Side-chain swaps in a nanobody against a YceI-like protein

The target was a lipid/polyisoprenoid-binding YceI-like domain-containing protein from an Acidobacteriota bacterium.

Target sequence: MKRETAFIAAVAIAAALPACEYFDKGPTTPAASPRPGTAALSIAVAPDPLKILWVCPVADTYCYGSLDSTVTVTETAGVGGRVDNVDFTVRDALLGIELTTLHLSSEDIKAKAGTNRIEAMGKLAVRPIVEGYPVKKDIPRPSLNIDISVQVTDDKGNVVKQTKRVPVA

Starting nanobody, numbered sequentially along the chain: QVQLVETGGGLVQPGGSLRLSCTASGFRFRLFVMTWYRQAPGKQRELVAVISSSGSETNYTDSVRGRFTISRDNTKNMVYLQMNSLKPEDTAVYYCNVLYGDSWGQGTQVTVSS

Here is the predicted structure of the unmutated complex.
Amino acid sequence: MKRETAFIAAVAIAAALPACEYFDKGPTTPAASPRPGTAALSIAVAPDPLKILWVCPVADTYCYGSLDSTVTVTETAGVGGRVDNVDFTVRDALLGIELTTLHLSSEDIKAKAGTNRIEAMGKLAVRPIVEGYPVKKDIPRPSLNIDISVQVTDDKGNVVKQTKRVPVA
Amino acid sequence: QVQLVETGGGLVQPGGSLRLSCTASGFRFRLFVMTWYRQAPGKQRELVAVISSSGSETNYTDSVRGRFTISRDNTKNMVYLQMNSLKPEDTAVYYCNVLYGDSWGQGTQVTVSS
């Protein structure tokens, strides 16, 4: 099994897929009005839509999808905090089932971004690497969604969570 | 190569129970979403149950929801289907597979008949 174990890799991404009309029942969290003195978060991802890099080892009957993206979290209410975690969940769009999840802890975020803090009115960017998930070489690739979840404990002690669903190209 | 061996089928009366087992080899089992399918005579193979790679999420076709339970053991490379309250319409050959896989084992026959 020394052929290639790099099925999970951080790689630059370069393609897009069609709009979100396909996902009429996905989770949608309406933006709550920010409470005074509580952090407010927004999530941007690049590229949007996300692109999967497929690695297809010759000696394997499977290709392994991986995701490389930049996730930028922006604080918009003037209250900074500690980013507790960022989760990336790859879901089969037809079945709604989790295929894989990358969990970035506060420590992972500090290691990757140099800090686990998001300052008041500031931004924090991370570049997660989602572990590859297998698809047989000779079948169509599944339609996918990525659910990105961010949790922050703000400097006033509030726990704030925001989720964004992103389609995959 | 994906190898899947289904066991645990048999003849039971309506209302009975069976537990199917699937032994998987030849692939990195813990990375794969696993499924159970069934095929009745003259019918297309249909999805019955699905379980995420970690086992944290499951889903079922409506006709078995509440009666069947899919589970997995990633240390043993095993998938299970606990089938309770069996009905004659559950009669089929049952197959496990990876999600969207097209390499099938022999399956295991389940027959529900009085």
């Amino acid at each position: 099994m020394k052929r290639e174990t790099a099925f999970i890799a951080a790689v630059a991404i370069a393609a897009a897929l069609p709009a979100c009309e396909y996902f009429d029942k996905g989770p949608t969290t309406p933006a709550a009005s920010p409470r005074p003195g509580t952090a407010a978060l927004s999530i941007a991802v690049a590229p949007d839509p996300l692109k999967i890099l497929w690695v297809c080892p010759v000696a394997d009957t499977y290709c392994y999808g991986s995701l490389d993206s930049t996730v930028t979290v922006t604080e918009t209410a003037g209250v900074g905090g500690r980013v507790d975690n960022v989760d990336f969940t790859v879901r089969d769009a037809l079945l709604g089932i989790e295929l894989t999840t990358l969990h970035l802890s506060s420590e992972d975020i500090k290691a990757k971004a140099g800090t686990n803090r998001i300052e008041a009115m500031g931004k924090l960017a991370v570049r997660p690497i989602v572990e590859g998930y297998p698809v047989k070489k000779d079948i169509p690739r599944p339609s996918l969604n990525i659910d990105i979840s961010v949790q922050v404990t703000d400097d006033k002690g509030n726990v704030v969570k925001q989720t964004k669903r992103v389609p995959v190209a | 190569q994906v190898q899947l061996v289904e066991t645990g089928g048999g003849l039971v009366q309506p209302g009975g129970s069976l537990r199917l087992s699937c032994t998987a080899s030849g692939f990195r089992f813990r990375l794969f979403v696993m499924t159970w399918y069934r095929q009745a005579p003259g019918k297309q193979r249909e999805l019955v149950a699905v379980i995420s790679s970690s086992g944290s999420e499951t889903n079922y076709t409506d006709s078995v929801r509440g009666r069947f339970t899919i589970s997995r053991d990633n240390t043993k490379n095993m998938v299970y289907l606990q089938m309770n309250s069996l009905k004659p319409e559950d009669t089929a050959v049952y197959y496990c597979n990876v999600l969207y896989g097209d390499s099938w084992g022999q399956g295991t026959q389940v027959t529900v008949s009085s």

All structures and effects described here came from computational prediction, not from measurement.

1. E57A, in CDR2, left predicted binding unchanged. The glutamate had formed a salt bridge with target R91 and a hydrogen bond to the backbone of target E98, while lying near that residue's negative charge. Alanine kept only packing against E98. The pose shifted, trading contacts elsewhere, which may have offset the loss. The starting sequence remained the working design.

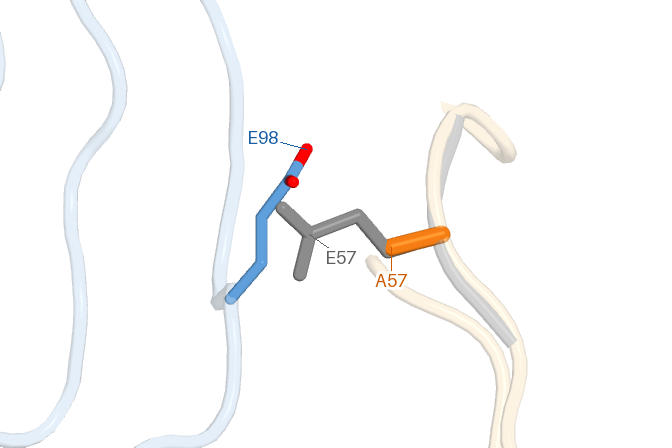
E57A beside target E98, with the old side chain gray, the new one orange and target residues blue, as in all close-ups. Here and below, any dashes link polar atoms that lie close in one sampled model; the text counts only contacts that most of the models share.

2. With I51F, also in CDR2, predicted affinity was about the same. Isoleucine had only grazed target I97, and phenylalanine found no lasting partner, so the position seemed peripheral. The swap was not kept.

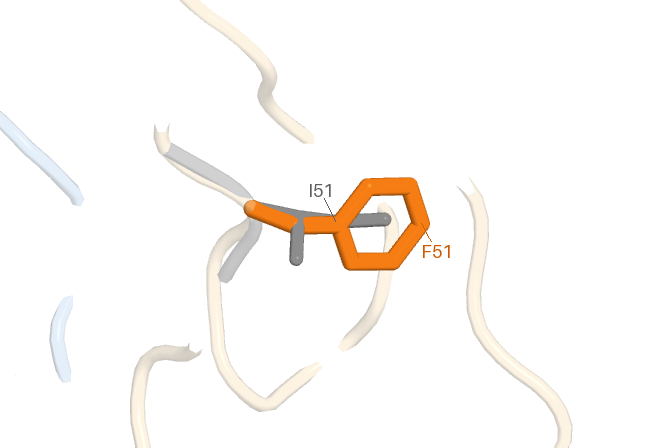
I51F, with no target residue near enough to draw.

3. Pairing L31Y in CDR1 with Y100G in CDR3 made predicted binding much weaker. L31 had rested on target P134, while Y100 had hydrogen-bonded to target D92 and packed against D92, I139 and P142. The variant had no reliable pose and was dropped. Losing the tyrosine was a plausible cause, but the swaps could not be separated.

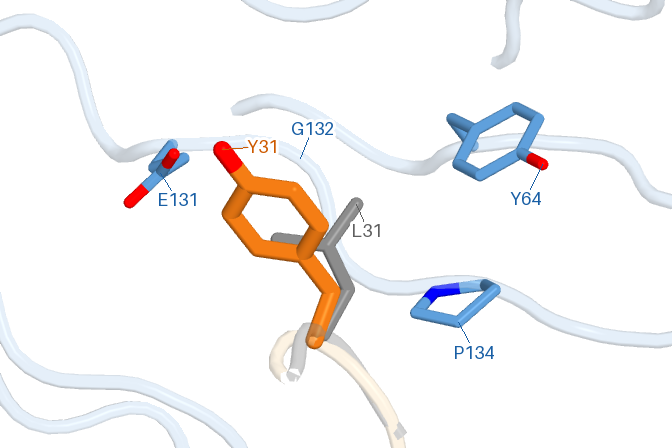
L31Y with target Y64, E131, G132 and P134.

4. F32W in CDR1, together with E57D, improved predicted binding. Tryptophan kept phenylalanine's contacts with target Y62 and P134 and added Y133, as might suit a broader ring among aromatic and proline side chains. In the shifted pose, binder V33 also gained packing and a backbone hydrogen bond with Y133. D57 preserved the glutamate's interactions and added packing on target I97. Neither swap could be credited alone, and both entered the working design.

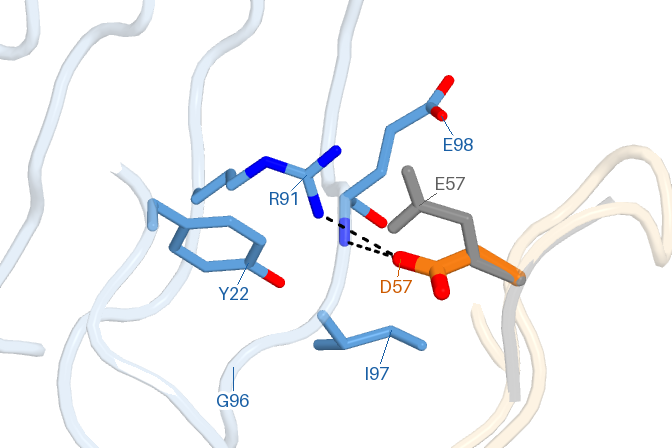
E57D with target Y22, R91, G96, I97 and E98.

5. Predicted affinity was far lower with L31R plus N59D in CDR2. Arginine formed a salt bridge with target E131, where leucine had only brushed Y133. However, D59 lost the asparagine's hydrogen bond to the backbone of target L95, and binder D57 no longer packed on E98. Unlike an amide, a carboxylate cannot donate a hydrogen bond, which may have mattered. The pair was discarded.

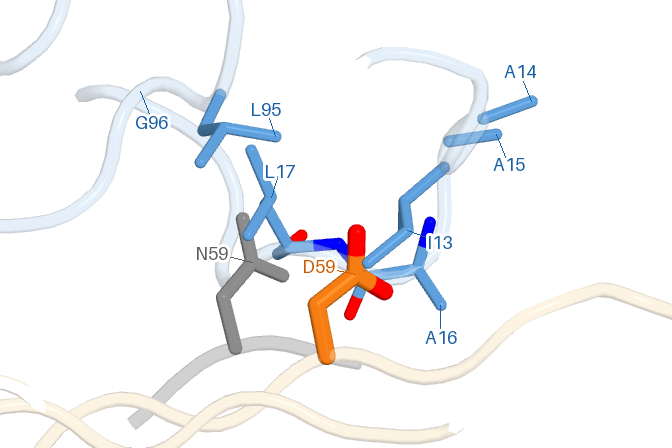
N59D with target residues I13 to L17, L95 and G96.

6. S52W, in CDR2, sharply reduced predicted binding. Serine had sat at the edge of contact with target I97 and E98. No dependable pose emerged with tryptophan, which may have been too bulky beside this strand, and serine stayed.

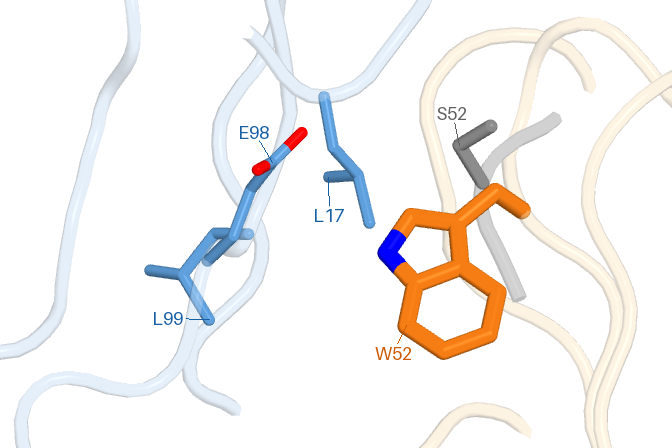
S52W with target L17, E98 and L99.

7. Y100M gave much weaker predicted binding. In the working design, the tyrosine hydrogen-bonded to target D92 and lay against Y133, V135 and P142. Methionine is hydrophobic but offers neither a flat ring nor a hydroxyl. The variant could not be placed with confidence and was set aside.

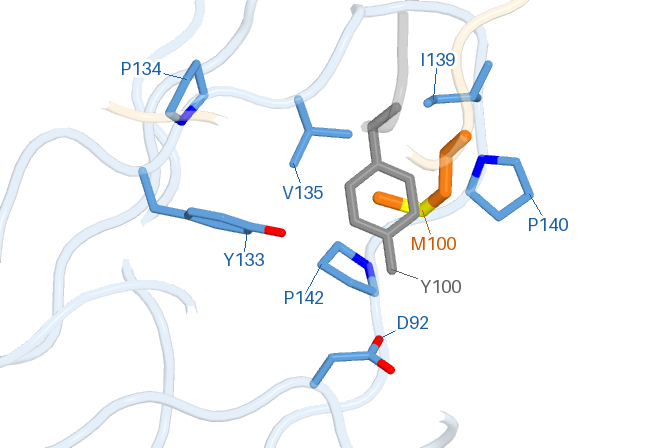
Y100M with target D92, Y133, P134, V135, I139, P140 and P142.

8. Combining W32V with Y100R lowered predicted affinity greatly. Valine removed the ring that had covered target Y62, Y133 and P134. Arginine could in principle have paired with target D92, but was probably a poor match for the nonpolar residues around the tyrosine. With no trustworthy pose, the cost could not be apportioned, and both aromatics stayed.

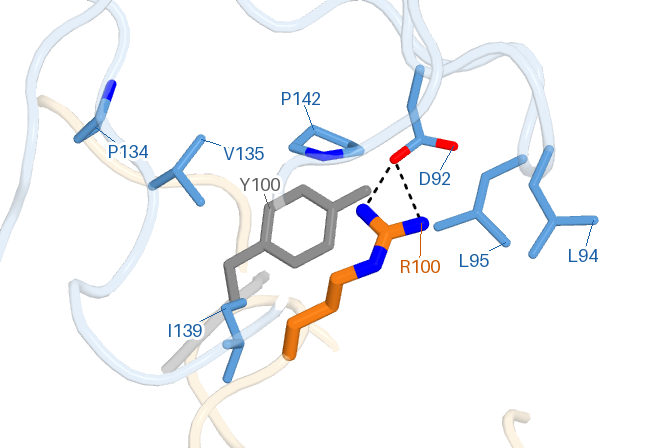
Y100R with target D92, L94, L95, P134, V135, I139 and P142.

9. S52N strengthened predicted binding. As the pose adjusted, asparagine packed against target I97, which serine had hardly reached. Given the tryptophan result, the site appeared to accept a modest polar extension but not a large ring. N52 joined the working design.

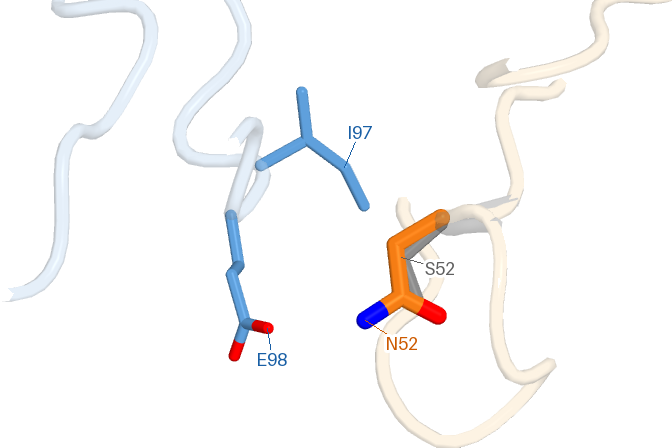
S52N with target I97 and E98.

10. For L31R alone, predicted affinity was higher. Leucine had no steady partner by then and arginine only skimmed target Y133, so the contacts did not explain the gain. R31 was carried forward. The result pointed to N59D as the likelier liability in trial 5, although the background had since changed.

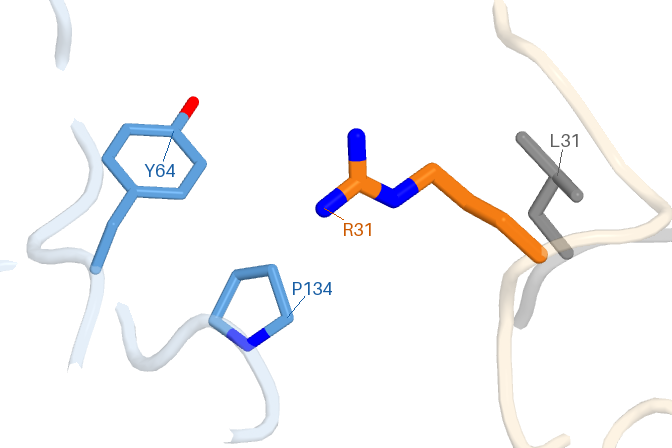
L31R with target Y64 and P134.

11. D57Y reduced predicted binding severely. Tyrosine still packed on target I97 and E98, but lost the salt bridge to R91 and the hydrogen bond to the E98 backbone. The pose moved, and binder N52 lost its packing on that strand while N59 lost its bond to target L95. A new salt bridge from binder R31 to target E131 evidently did not compensate, and D57 was retained.

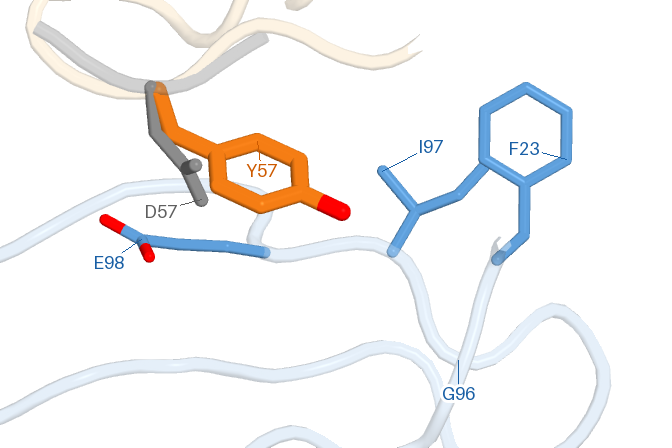
D57Y with target F23, G96, I97 and E98.

12. Predicted binding was essentially unchanged by T58V in CDR2. Threonine and the similarly shaped valine both made only glancing contact with target I97, suggesting that the hydroxyl mattered little. The working design kept threonine.

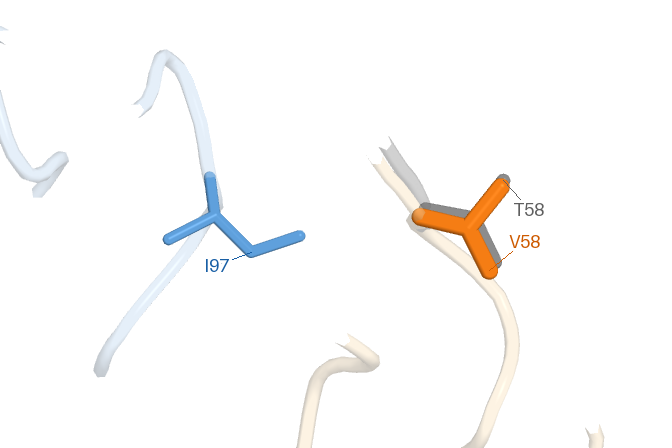
T58V beside target I97.

13. With D57S, predicted affinity was much lower, and the swap was dropped. Serine kept the hydrogen bond to the backbone of target E98 but lost the R91 salt bridge and packing on I97. Binder N52 also gave up packing and a hydrogen bond with E98, bonding to its backbone instead. An acid at 57 seemed important in this background, although the starting design had tolerated alanine with a change of pose.

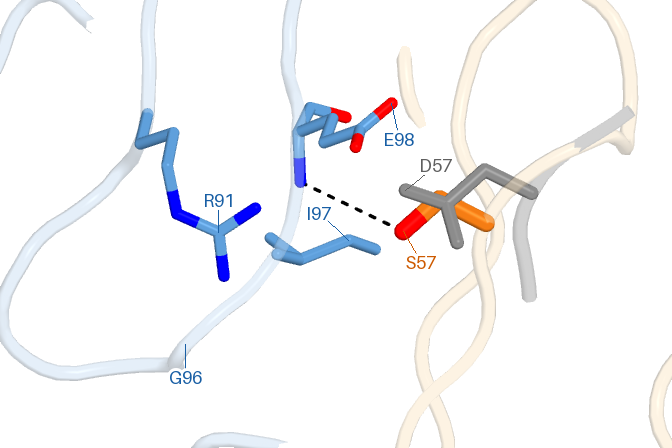
D57S with target R91, G96, I97 and E98.

14. V50L and N59D, both in CDR2, together weakened predicted binding substantially. V50 had packed on target I97, and N59 had bonded to the backbone of target L95. No credible pose remained, and neither swap was kept. This second loss involving D59 added to the suspicion against it, but left leucine's own effect unknown.

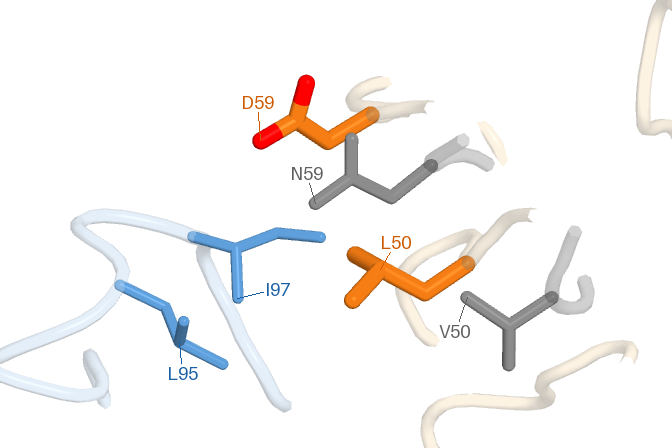
V50L and N59D with target L95 and I97.

15. D57E, a return to the starting residue, gave stronger predicted binding. Glutamate kept the salt bridge to target R91, the hydrogen bond to the E98 backbone and packing on I97, though it no longer packed on E98. Elsewhere, binder D102 lost an unfavorable approach to target D138. That relief or the longer reach may have helped, but the contacts did not settle it. E57 was adopted, making F32W the more probable source of the gain in trial 4.

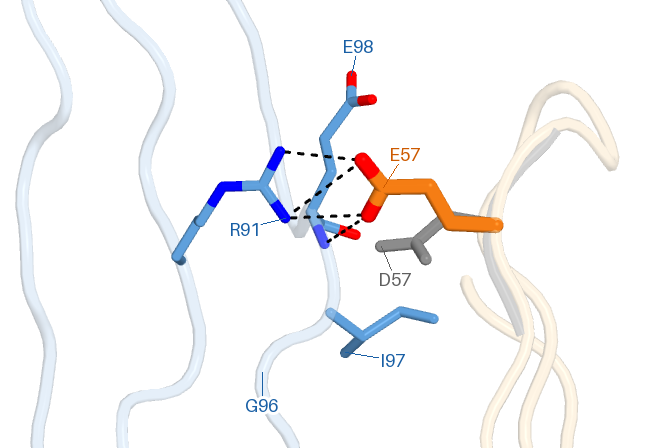
D57E with target R91, G96, I97 and E98.

16. L99S, in CDR3, left predicted binding far weaker. Leucine had packed on target L95 and Y133, with a backbone hydrogen bond to Y133, whereas serine scarcely reached L95. In the altered pose, binder Y100 traded target Y133, V135 and its backbone bond with K136 for L95 and I139. The leucine probably both filled a nonpolar patch and positioned its neighbor. A new salt bridge from binder D102 to target K136 did not rescue the swap, and L99 stayed.

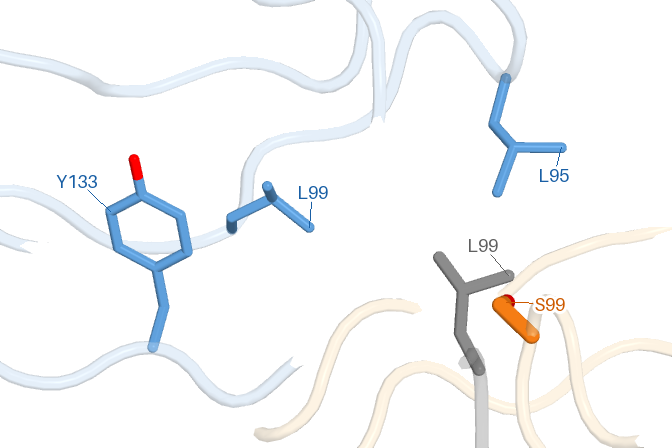
L99S with target L95, L99 and Y133.

The best design was that of trial 15, which differed from the start by L31R, F32W and S52N. Its predicted binding was far stronger than the starting nanobody's, and its interface was modelled with confidence.

Final sequence: QVQLVETGGGLVQPGGSLRLSCTASGFRFRRWVMTWYRQAPGKQRELVAVINSSGSETNYTDSVRGRFTISRDNTKNMVYLQMNSLKPEDTAVYYCNVLYGDSWGQGTQVTVSS

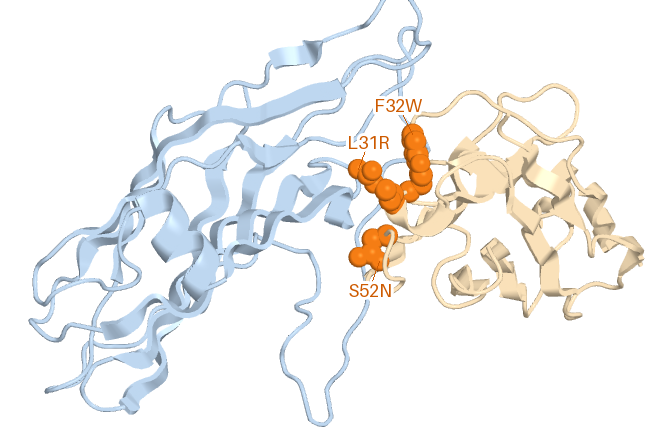
The final complex, with the target pale blue, the binder pale orange and side chains that differ from the start as orange spheres.

Overall, the predictions favored a binder that gripped two parts of this target. At the loops carrying target Y62, Y133, P134, V135 and P142, they favored aromatic and aliphatic packing: tryptophan at binder position 32, leucine at 99, and at 100 a tyrosine that also hydrogen-bonded to target D92. Along target R91 to L99, they favored a moderately sized amide at binder 52 and an acid, preferably glutamate, at 57 to meet R91. Binder V33, L47 and V50 supplied nonpolar contact there, and N59 bonded to the target's L95 backbone. Arginine was preferred to leucine at binder 31 for unclear reasons, while 51 and 58 were indifferent to the swaps tried.

The predictions argued against replacing binder Y100, shrinking L99, putting a bulky ring at 52, or using serine or tyrosine at 57. Aspartate at 59 was also suspect, though it was only tried in pairs. New salt bridges to target E131 or K136 did not make up for losing established packing and hydrogen bonds.